The binder covers a mixed patch on its target, where several strands meet three loops. Basic, acidic and small polar side chains crowd together there, with a few greasy ones and a pair of cysteines among them. The target is the N-terminal domain of the thiol:disulfide interchange protein DsbD from an Acidobacteriota bacterium. Every structure and every outcome below is computed, not measured in a laboratory, so whether any of these designs really binds is unknown.

Target sequence: MMKTFLAAGVLAATAAGADWSAPVEVRHDDQRCVTYRARAAGGYLSVEAVHDEGWHTYAFDNRVRALEKLAGRQSTGIDRPTELKVSGVELDGPWHQSAPKDASKPELLWFTWVFSGRAVFMAKLKGSAAGPVRISIRGQACTESTCKEINATLEVPAPDAGSGAPPAEWSGLIPVR

Starting design, a minibinder of 68 residues: QRREILRLLYRAEREYEEAKPALRRAARRRRDSDEESEEDEEYYDWLRYDLDRLERQMELLRRMLREQ

Predicted structure:
């Protein structure tokens, strides 16, 4: 009896949830720029972006933020925002993103907000997935002197049936504008 | 200031040279597909827009250098 009741704790495999997807590396020549992976668990879809040293990507709302700072003036350029398109499941509300860092050059009318190091993006799921979840990632990764276009796809196993508390990182993310 | 403008121009020029073959590949994917994909069409249209944006950006940065 007692060993079988302890097996309820062993049956904590119910808390295993879906694992992260296989990582997808964005590379410029033989240099790795940023690595993405995604996970669907507990009613949330999560994307992790890990940037190699010197490389950064741009806020989902980079264009909106830049246009506000420009206030009608002509920019010398607006860096391409991160864009995520999801198939196989519906989202309930906007993406939420790690707080991006202001990397603007105001004297050049260049306003930009970046991710570097580890960044996390999350969205709530609306209902169950009908099949495999796929995420199309577009944008650009740049250093001070070069850029690489991002056009990647993540294959995420169907989410588990659970609906739970938000992942711990959710509260620290800000909604995309 | 001049060094920063040159750095940004160099970066835009490299982006432009990389976007051209990407556009050609996207055009081939559209042409070779039996079924129209909204994703392929949207990507192709985005690349055309991005090339136009880069041309305008390079033009503006070059003008700023001339006015130094």

On the target, the loops run from Q74 to R80, from K105 to W110 and from T143 to T146. The strands add H28, K85, the stretch from R138 to C142, C147 and E149. The binder meets this surface with two helices. In the starting model, helix 1 lies along the second and third loops, while helix 2 crosses the first loop and reaches the basic pair K85 and R138. Each trial changes the running best, which at first is the starting design.

## Trial 1: Y43A and R53K

What follows if two helix 2 residues change together, Y43A removing an aromatic ring and R53K exchanging one basic residue for another?

Prediction: the double variant is a far poorer predicted binder, and the starting design remains the running best. Y43 had packed on the target's R138, E149 and N151 and hydrogen-bonded to E149; R53 only grazed I78. The variant's pose is too uncertain to compare contacts. Alanine is too small to replace the tyrosine's contacts, a likely factor, but the trial cannot separate the two substitutions.

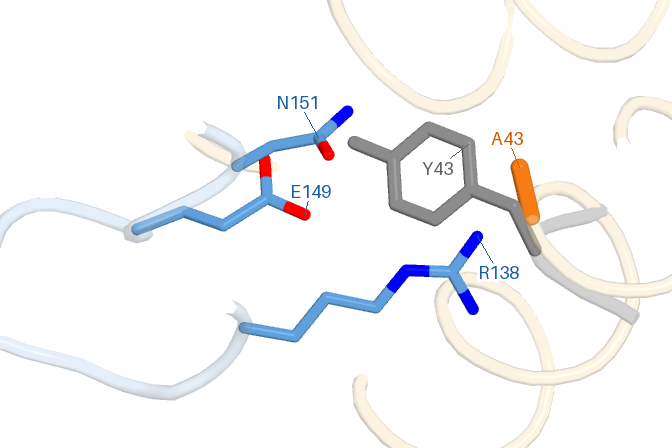
Close-up of Y43A laid onto the earlier design's pose, with the old side chain gray, the new one orange and target residues R138, E149 and N151 blue. Dashes in these pictures mark polar contacts in a single prediction; the text follows the consensus of the predictions, so the two can differ.

## Trial 2: L60S

Near the end of helix 2, how does the design respond when a greasy leucine becomes a small, polar serine?

Prediction: L60S is a better predicted binder and becomes the running best. L60 had packed on the target's Q74 and T76; S60 keeps only T76. Elsewhere, the binder's L61 now packs on W110, M64 packs on L108, and R14 hydrogen-bonds to the backbone of S145. One inference is that the smaller serine leaves its neighbors room to settle, in a spot whose target side chains are polar anyway.

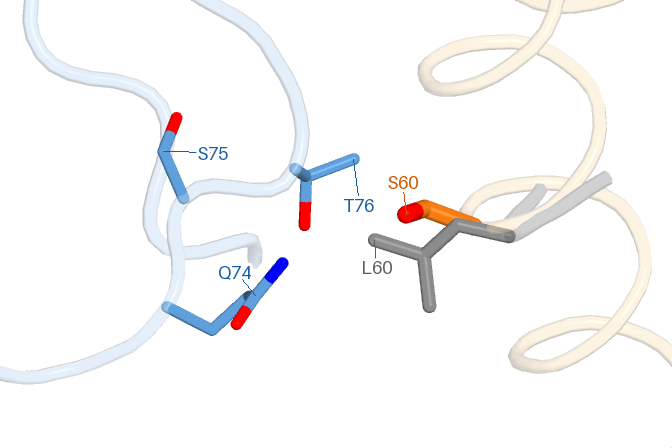
Close-up of L60S, with target residues Q74, S75 and T76.

## Trial 3: L8M and Y49L

Can helix 1 take L8M while helix 2 takes Y49L?

Prediction: together they make a poorer predicted binder, so the running best stays. M8 still packs on the target's W110 and adds L108, and R11 gains packing on W110. But Q57 and L61 both lose their hold on W110. Y49 had only brushed the target's R63, and L49 makes no lasting contact. Weaker cover of W110 from helix 2 may explain the drop, though neither substitution can be singled out.

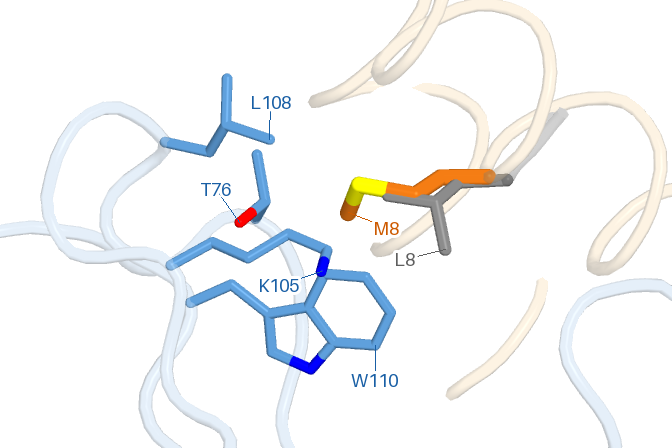
Close-up of L8M, with target residues T76, K105, L108 and W110.

## Trial 4: Q1M and W46F

What do Q1M, at the binder's first residue, and W46F, in the middle of helix 2, do as a pair?

Prediction: the pair is about as good a predicted binder as before, and the running best is kept. Q1 had packed on the target's L108; M1 packs on E107 instead. W46 had packed on R80 and E149, and F46 holds only R80. Phenylalanine is smaller than tryptophan but still aromatic, which may be enough to keep the R80 contact.

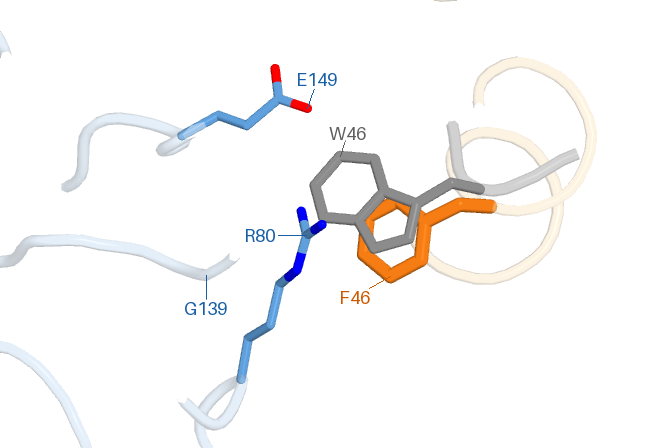
Close-up of W46F, with target residues R80, G139 and E149.

## Trial 5: E4V and R11L

Suppose helix 1 gives up two charged residues at once, through E4V and R11L. Does greasy character make up for the charge?

Prediction: no; this is a far poorer predicted binder, and the running best holds. E4 had formed a salt bridge with the target's K105 and packed on K105 and L108. R11 had paired with D79, hydrogen-bonded to the backbone of T143 and packed on C142, S145, T146 and C147. No trustworthy pose emerges for the variant. Neither valine nor leucine can form a salt bridge, a probable reason, but the shares of the two substitutions are unknown.

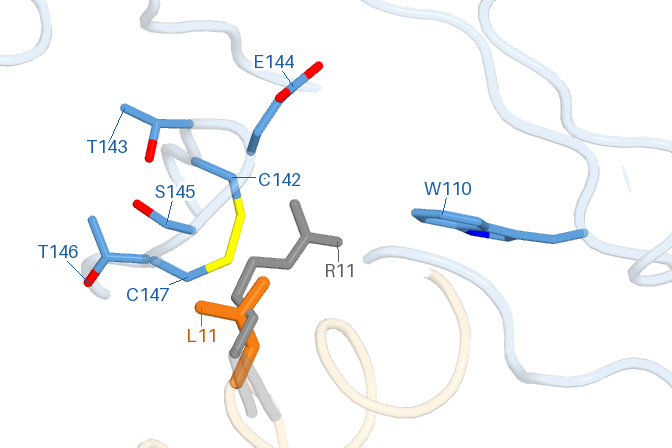
Close-up of R11L, with target residues W110, C142, T143, E144, S145, T146 and C147.

## Trial 6: L61R

Is a long, charged arginine acceptable in place of the leucine at position 61 on helix 2?

Prediction: L61R alone is a far poorer predicted binder, so L61 stays in the running best. The leucine had packed on the target's T76 and W110. R61 trades that for a hydrogen bond to the backbone of T76, while Q57 also loses W110 and Y43 loses its packing on E149. A charged side chain is probably a poor substitute for a greasy one beside W110.

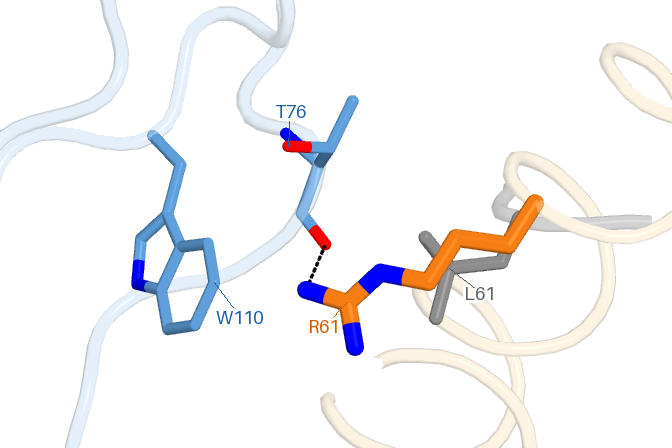
Close-up of L61R, with target residues T76 and W110.

## Trial 7: R14K and W46F

W46F returns, now with R14K on helix 1. How does this combination fare?

Prediction: it is an equally good predicted binder, near enough, and the running best does not change. R14 had hydrogen-bonded to the backbone of the target's S145; K14 hydrogen-bonds to T146 instead. F46 again keeps R80 and gives up E149. Lysine, like arginine, is positively charged and can hydrogen-bond, which may be why the exchange costs so little.

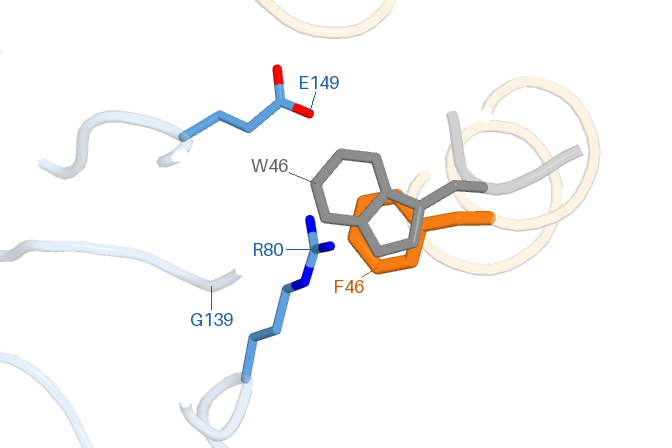
Close-up of W46F in the combination with R14K, with target residues R80, G139 and E149.

## Trial 8: W46H

What if position 46 receives a smaller, more polar ring, with nothing else altered?

Prediction: W46H is on a par with the running best as a predicted binder, and is not carried forward. W46 had packed on the target's R80 and E149. H46 hydrogen-bonds to both and packs on R138. The histidine seems to exchange greasy contact for polar contact at little net cost.

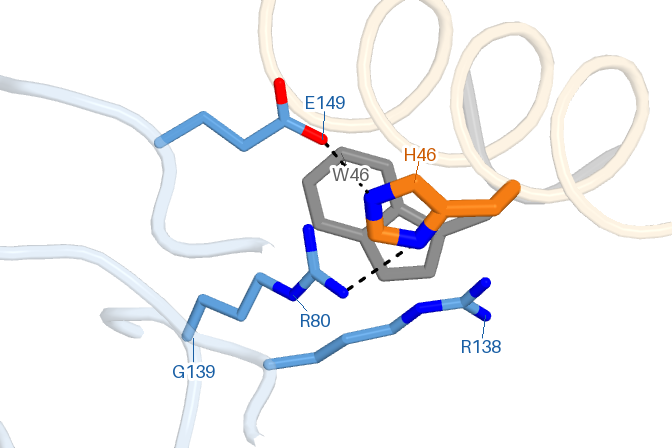
Close-up of W46H, with target residues R80, R138, G139 and E149.

## Trial 9: E4Y and R53F

Would aromatic rings serve at two charged positions, with E4Y on helix 1 and R53F on helix 2?

Prediction: this is a far poorer predicted binder, and the running best stands. E4 had both packed on and paired with the target's K105, and had touched L108; R53 had only skimmed I78 and Q140. The model gives no dependable pose for the variant. Tyrosine lacks the negative charge that answers K105, which may matter here, although R53F could also be responsible.

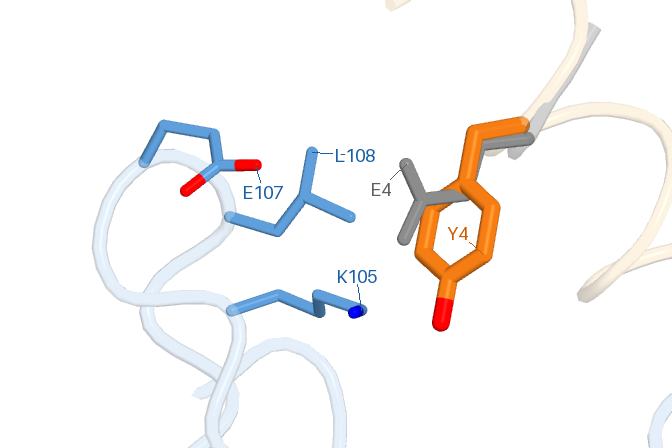
Close-up of E4Y, with target residues K105, E107 and L108.

## Trial 10: L61V

Position 61 comes up again, this time with a close relative: does valine do leucine's job?

Prediction: L61V is a far poorer predicted binder, and the running best keeps its leucine. Packing on the target's T76 shrinks to a light touch and the contact with W110 disappears. R7 also loses its salt bridge with E144. Valine is greasy but smaller, so it probably cannot fill the space that leucine does.

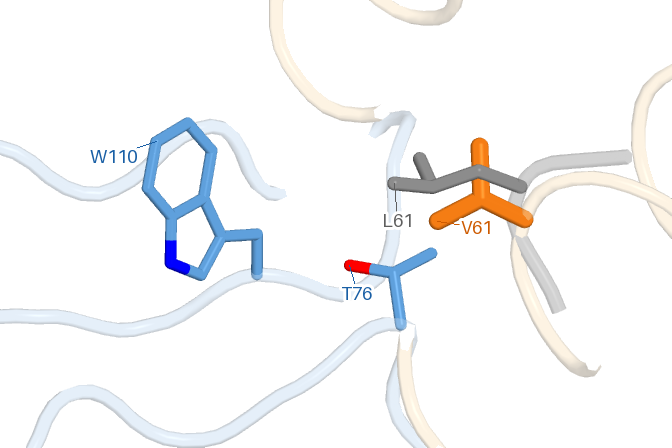
Close-up of L61V, with target residues T76 and W110.

## Trial 11: R11M

On helix 1, can an uncharged methionine stand in for R11 when it is the only substitution?

Prediction: R11M is a poorer predicted binder, and the running best is retained. M11 packs on the target's E144, S145 and T146, but the contacts with C142 and C147 go, as do the salt bridge with D79 and the hydrogen bond to the backbone of T143. Methionine is long enough to pack but has no charge to offer D79, a likely part of the loss.

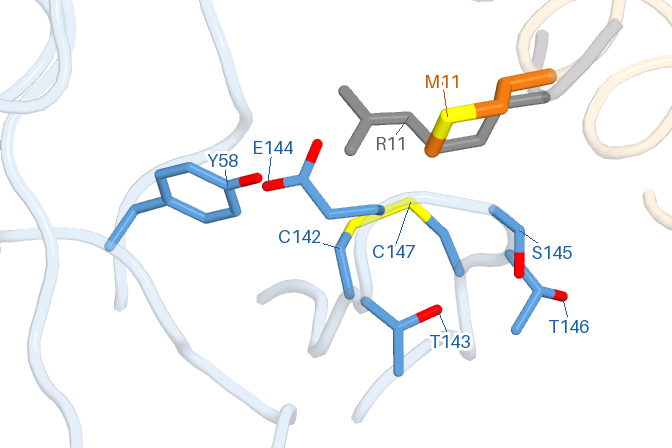
Close-up of R11M, with target residues Y58, C142, T143, E144, S145, T146 and C147.

## Trial 12: Y49D

What does an acidic residue do at position 49, midway along helix 2?

Prediction: Y49D is a better predicted binder and becomes the running best. The direct change is small: Y49 had grazed the target's R63, and D49 grazes R80. Around it, E38 gains a salt bridge with K85, the backbone of E39 hydrogen-bonds to R138, and W46 packs on G139, while R11 loses its salt bridge with D79. A negative charge near basic target residues is a reasonable explanation, but such light contact leaves it unproven.

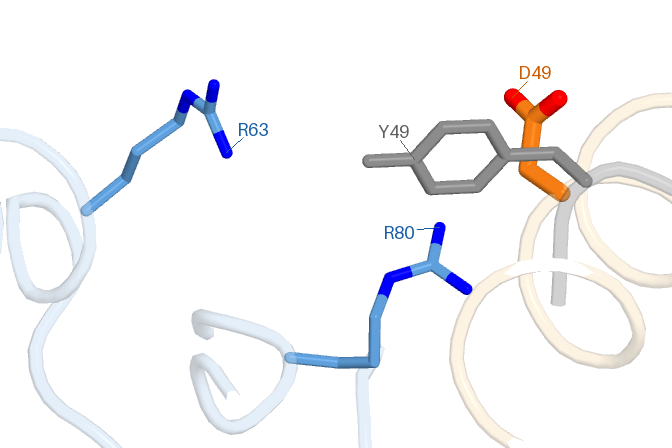
Close-up of Y49D, with target residues R63 and R80.

## Trial 13: E4D and E15K

Now helix 1 takes a shorter acid, E4D, and a reversed charge, E15K. What is the result?

Prediction: the pair is a far poorer predicted binder, so the running best remains. D4 still packs on and pairs with the target's K105. K15 gives up E15's hydrogen bond to Q140, yet it packs on Q140 and C147 and pairs with D79. R11 regains its own salt bridge with D79, while R7 loses its packing on E144 and its hydrogen bond to that residue's backbone. With so much gained, the contacts do not explain so large a drop.

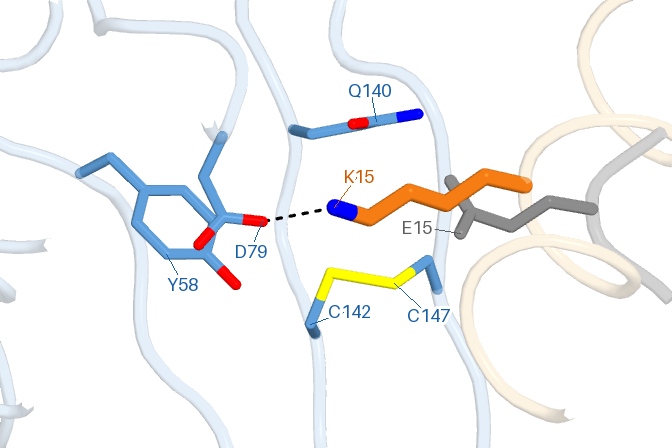
Close-up of E15K, with target residues Y58, D79, Q140, C142 and C147.

## Trial 14: L8K and E42M

How does the design take a new charge on helix 1, L8K, together with the loss of one on helix 2, E42M?

Prediction: it becomes a poorer predicted binder, and the running best is unchanged. K8 keeps W110 and swaps packing on the target's K105 for L108. E42 had formed salt bridges with K85 and R138, whereas M42 only packs on K85. E4 loses its contacts with K105 too. Uncharged methionine cannot pair with two basic residues, one plausible cause, but L8K may contribute.

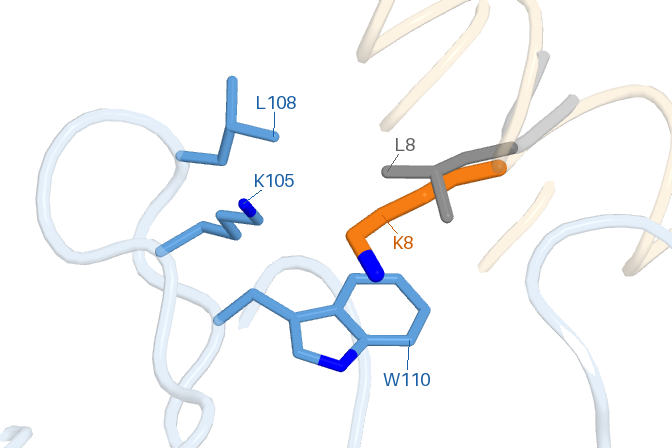
Close-up of L8K, with target residues K105, L108 and W110.

## Trial 15: E18I and R53A

What if E18I puts a greasy side chain on helix 1 while R53A trims helix 2?

Prediction: this is a far poorer predicted binder, and the running best stays put. E18 had packed on and hydrogen-bonded to the target's H28; I18 only grazes H28, C147 and E149. R53 had packed on R80 despite their like charges, and A53 has no stable contact. R14's hydrogen bond to S145 and E42's salt bridge with R138 also go. Isoleucine's side chain cannot hydrogen-bond to H28, a possible factor, but the substitutions are not separated.

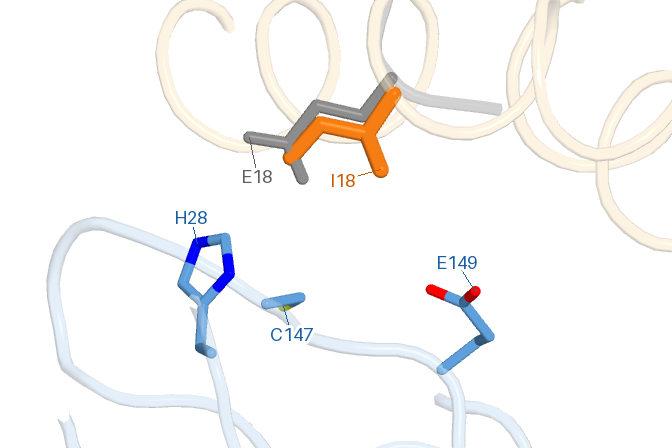
Close-up of E18I, with target residues H28, C147 and E149.

## Trial 16: Y43W and R56H

Finally for helix 2, what do a larger aromatic at position 43, Y43W, and a histidine at position 56, R56H, do together?

Prediction: they make a better predicted binder, and both enter the running best. Y43 had packed on the target's N151 and hydrogen-bonded to E149. W43 drops that hydrogen bond but packs on R138, E149 and N151. R56 had no stable contact; H56 packs on Q74 and hydrogen-bonds to the backbone of S75. Tryptophan's larger ring system may cover more surface, though credit cannot be divided between the two.

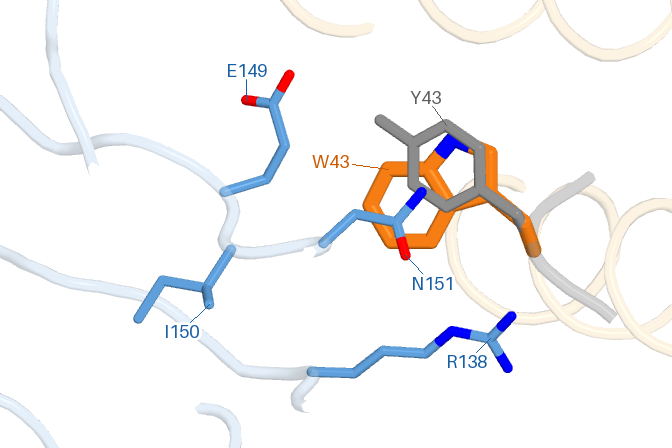
Close-up of Y43W, with target residues R138, E149, I150 and N151.

## The overall best

The last running best is the overall best, and a far better predicted binder than the starting design. It carries Y43W, Y49D, R56H and L60S.

Final design: QRREILRLLYRAEREYEEAKPALRRAARRRRDSDEESEEDEEWYDWLRDDLDRLEHQMESLRRMLREQ

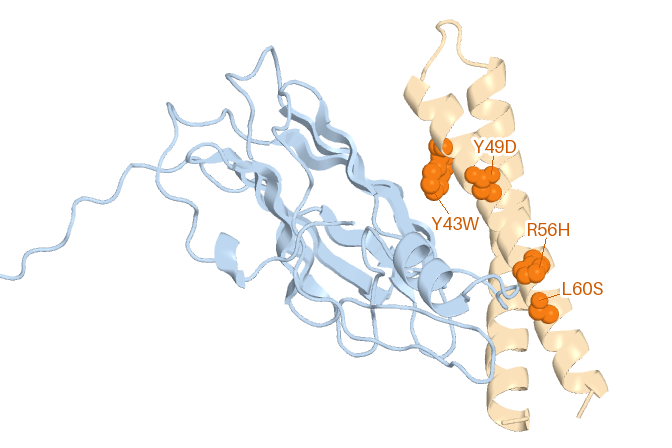
The whole final complex, with the target pale blue, the binder pale orange and the side chains that differ from the start shown as orange spheres.

## What this target wants from a binder

The clearest lesson is at position 61. The predictions favor leucine against the target's T76 and W110, since arginine and valine, each tried alone, both do far worse. Next to it, position 60 favors a small serine over leucine.

Position 11 favors arginine beside the T143 to C147 stretch. Methionine alone is poorer, and leucine fails in a pair. The salt bridge with D79 is not essential, because the final model lacks it.

Position 43 appears to want a broad aromatic over R138, E149 and N151, and position 49 an acid near R80. Histidine at 56 is promising but was tried only alongside Y43W. Position 46 is forgiving: phenylalanine and histidine did about as well as tryptophan, though only before Y49D was in place.

Acids at 4, 18 and 42 match K105, H28 and the pair K85 and R138. Replacing them always coincided with a poorer prediction, but always in company, so the case for each is suggestive. The same caution covers leucine at 8, glutamate at 15 and arginine at 53.

Overall, the predictions favor leucine near W110, acids facing the basic residues and a wide aromatic by E149. They advise against charge or lost bulk at 61, and against giving up the arginine at 11.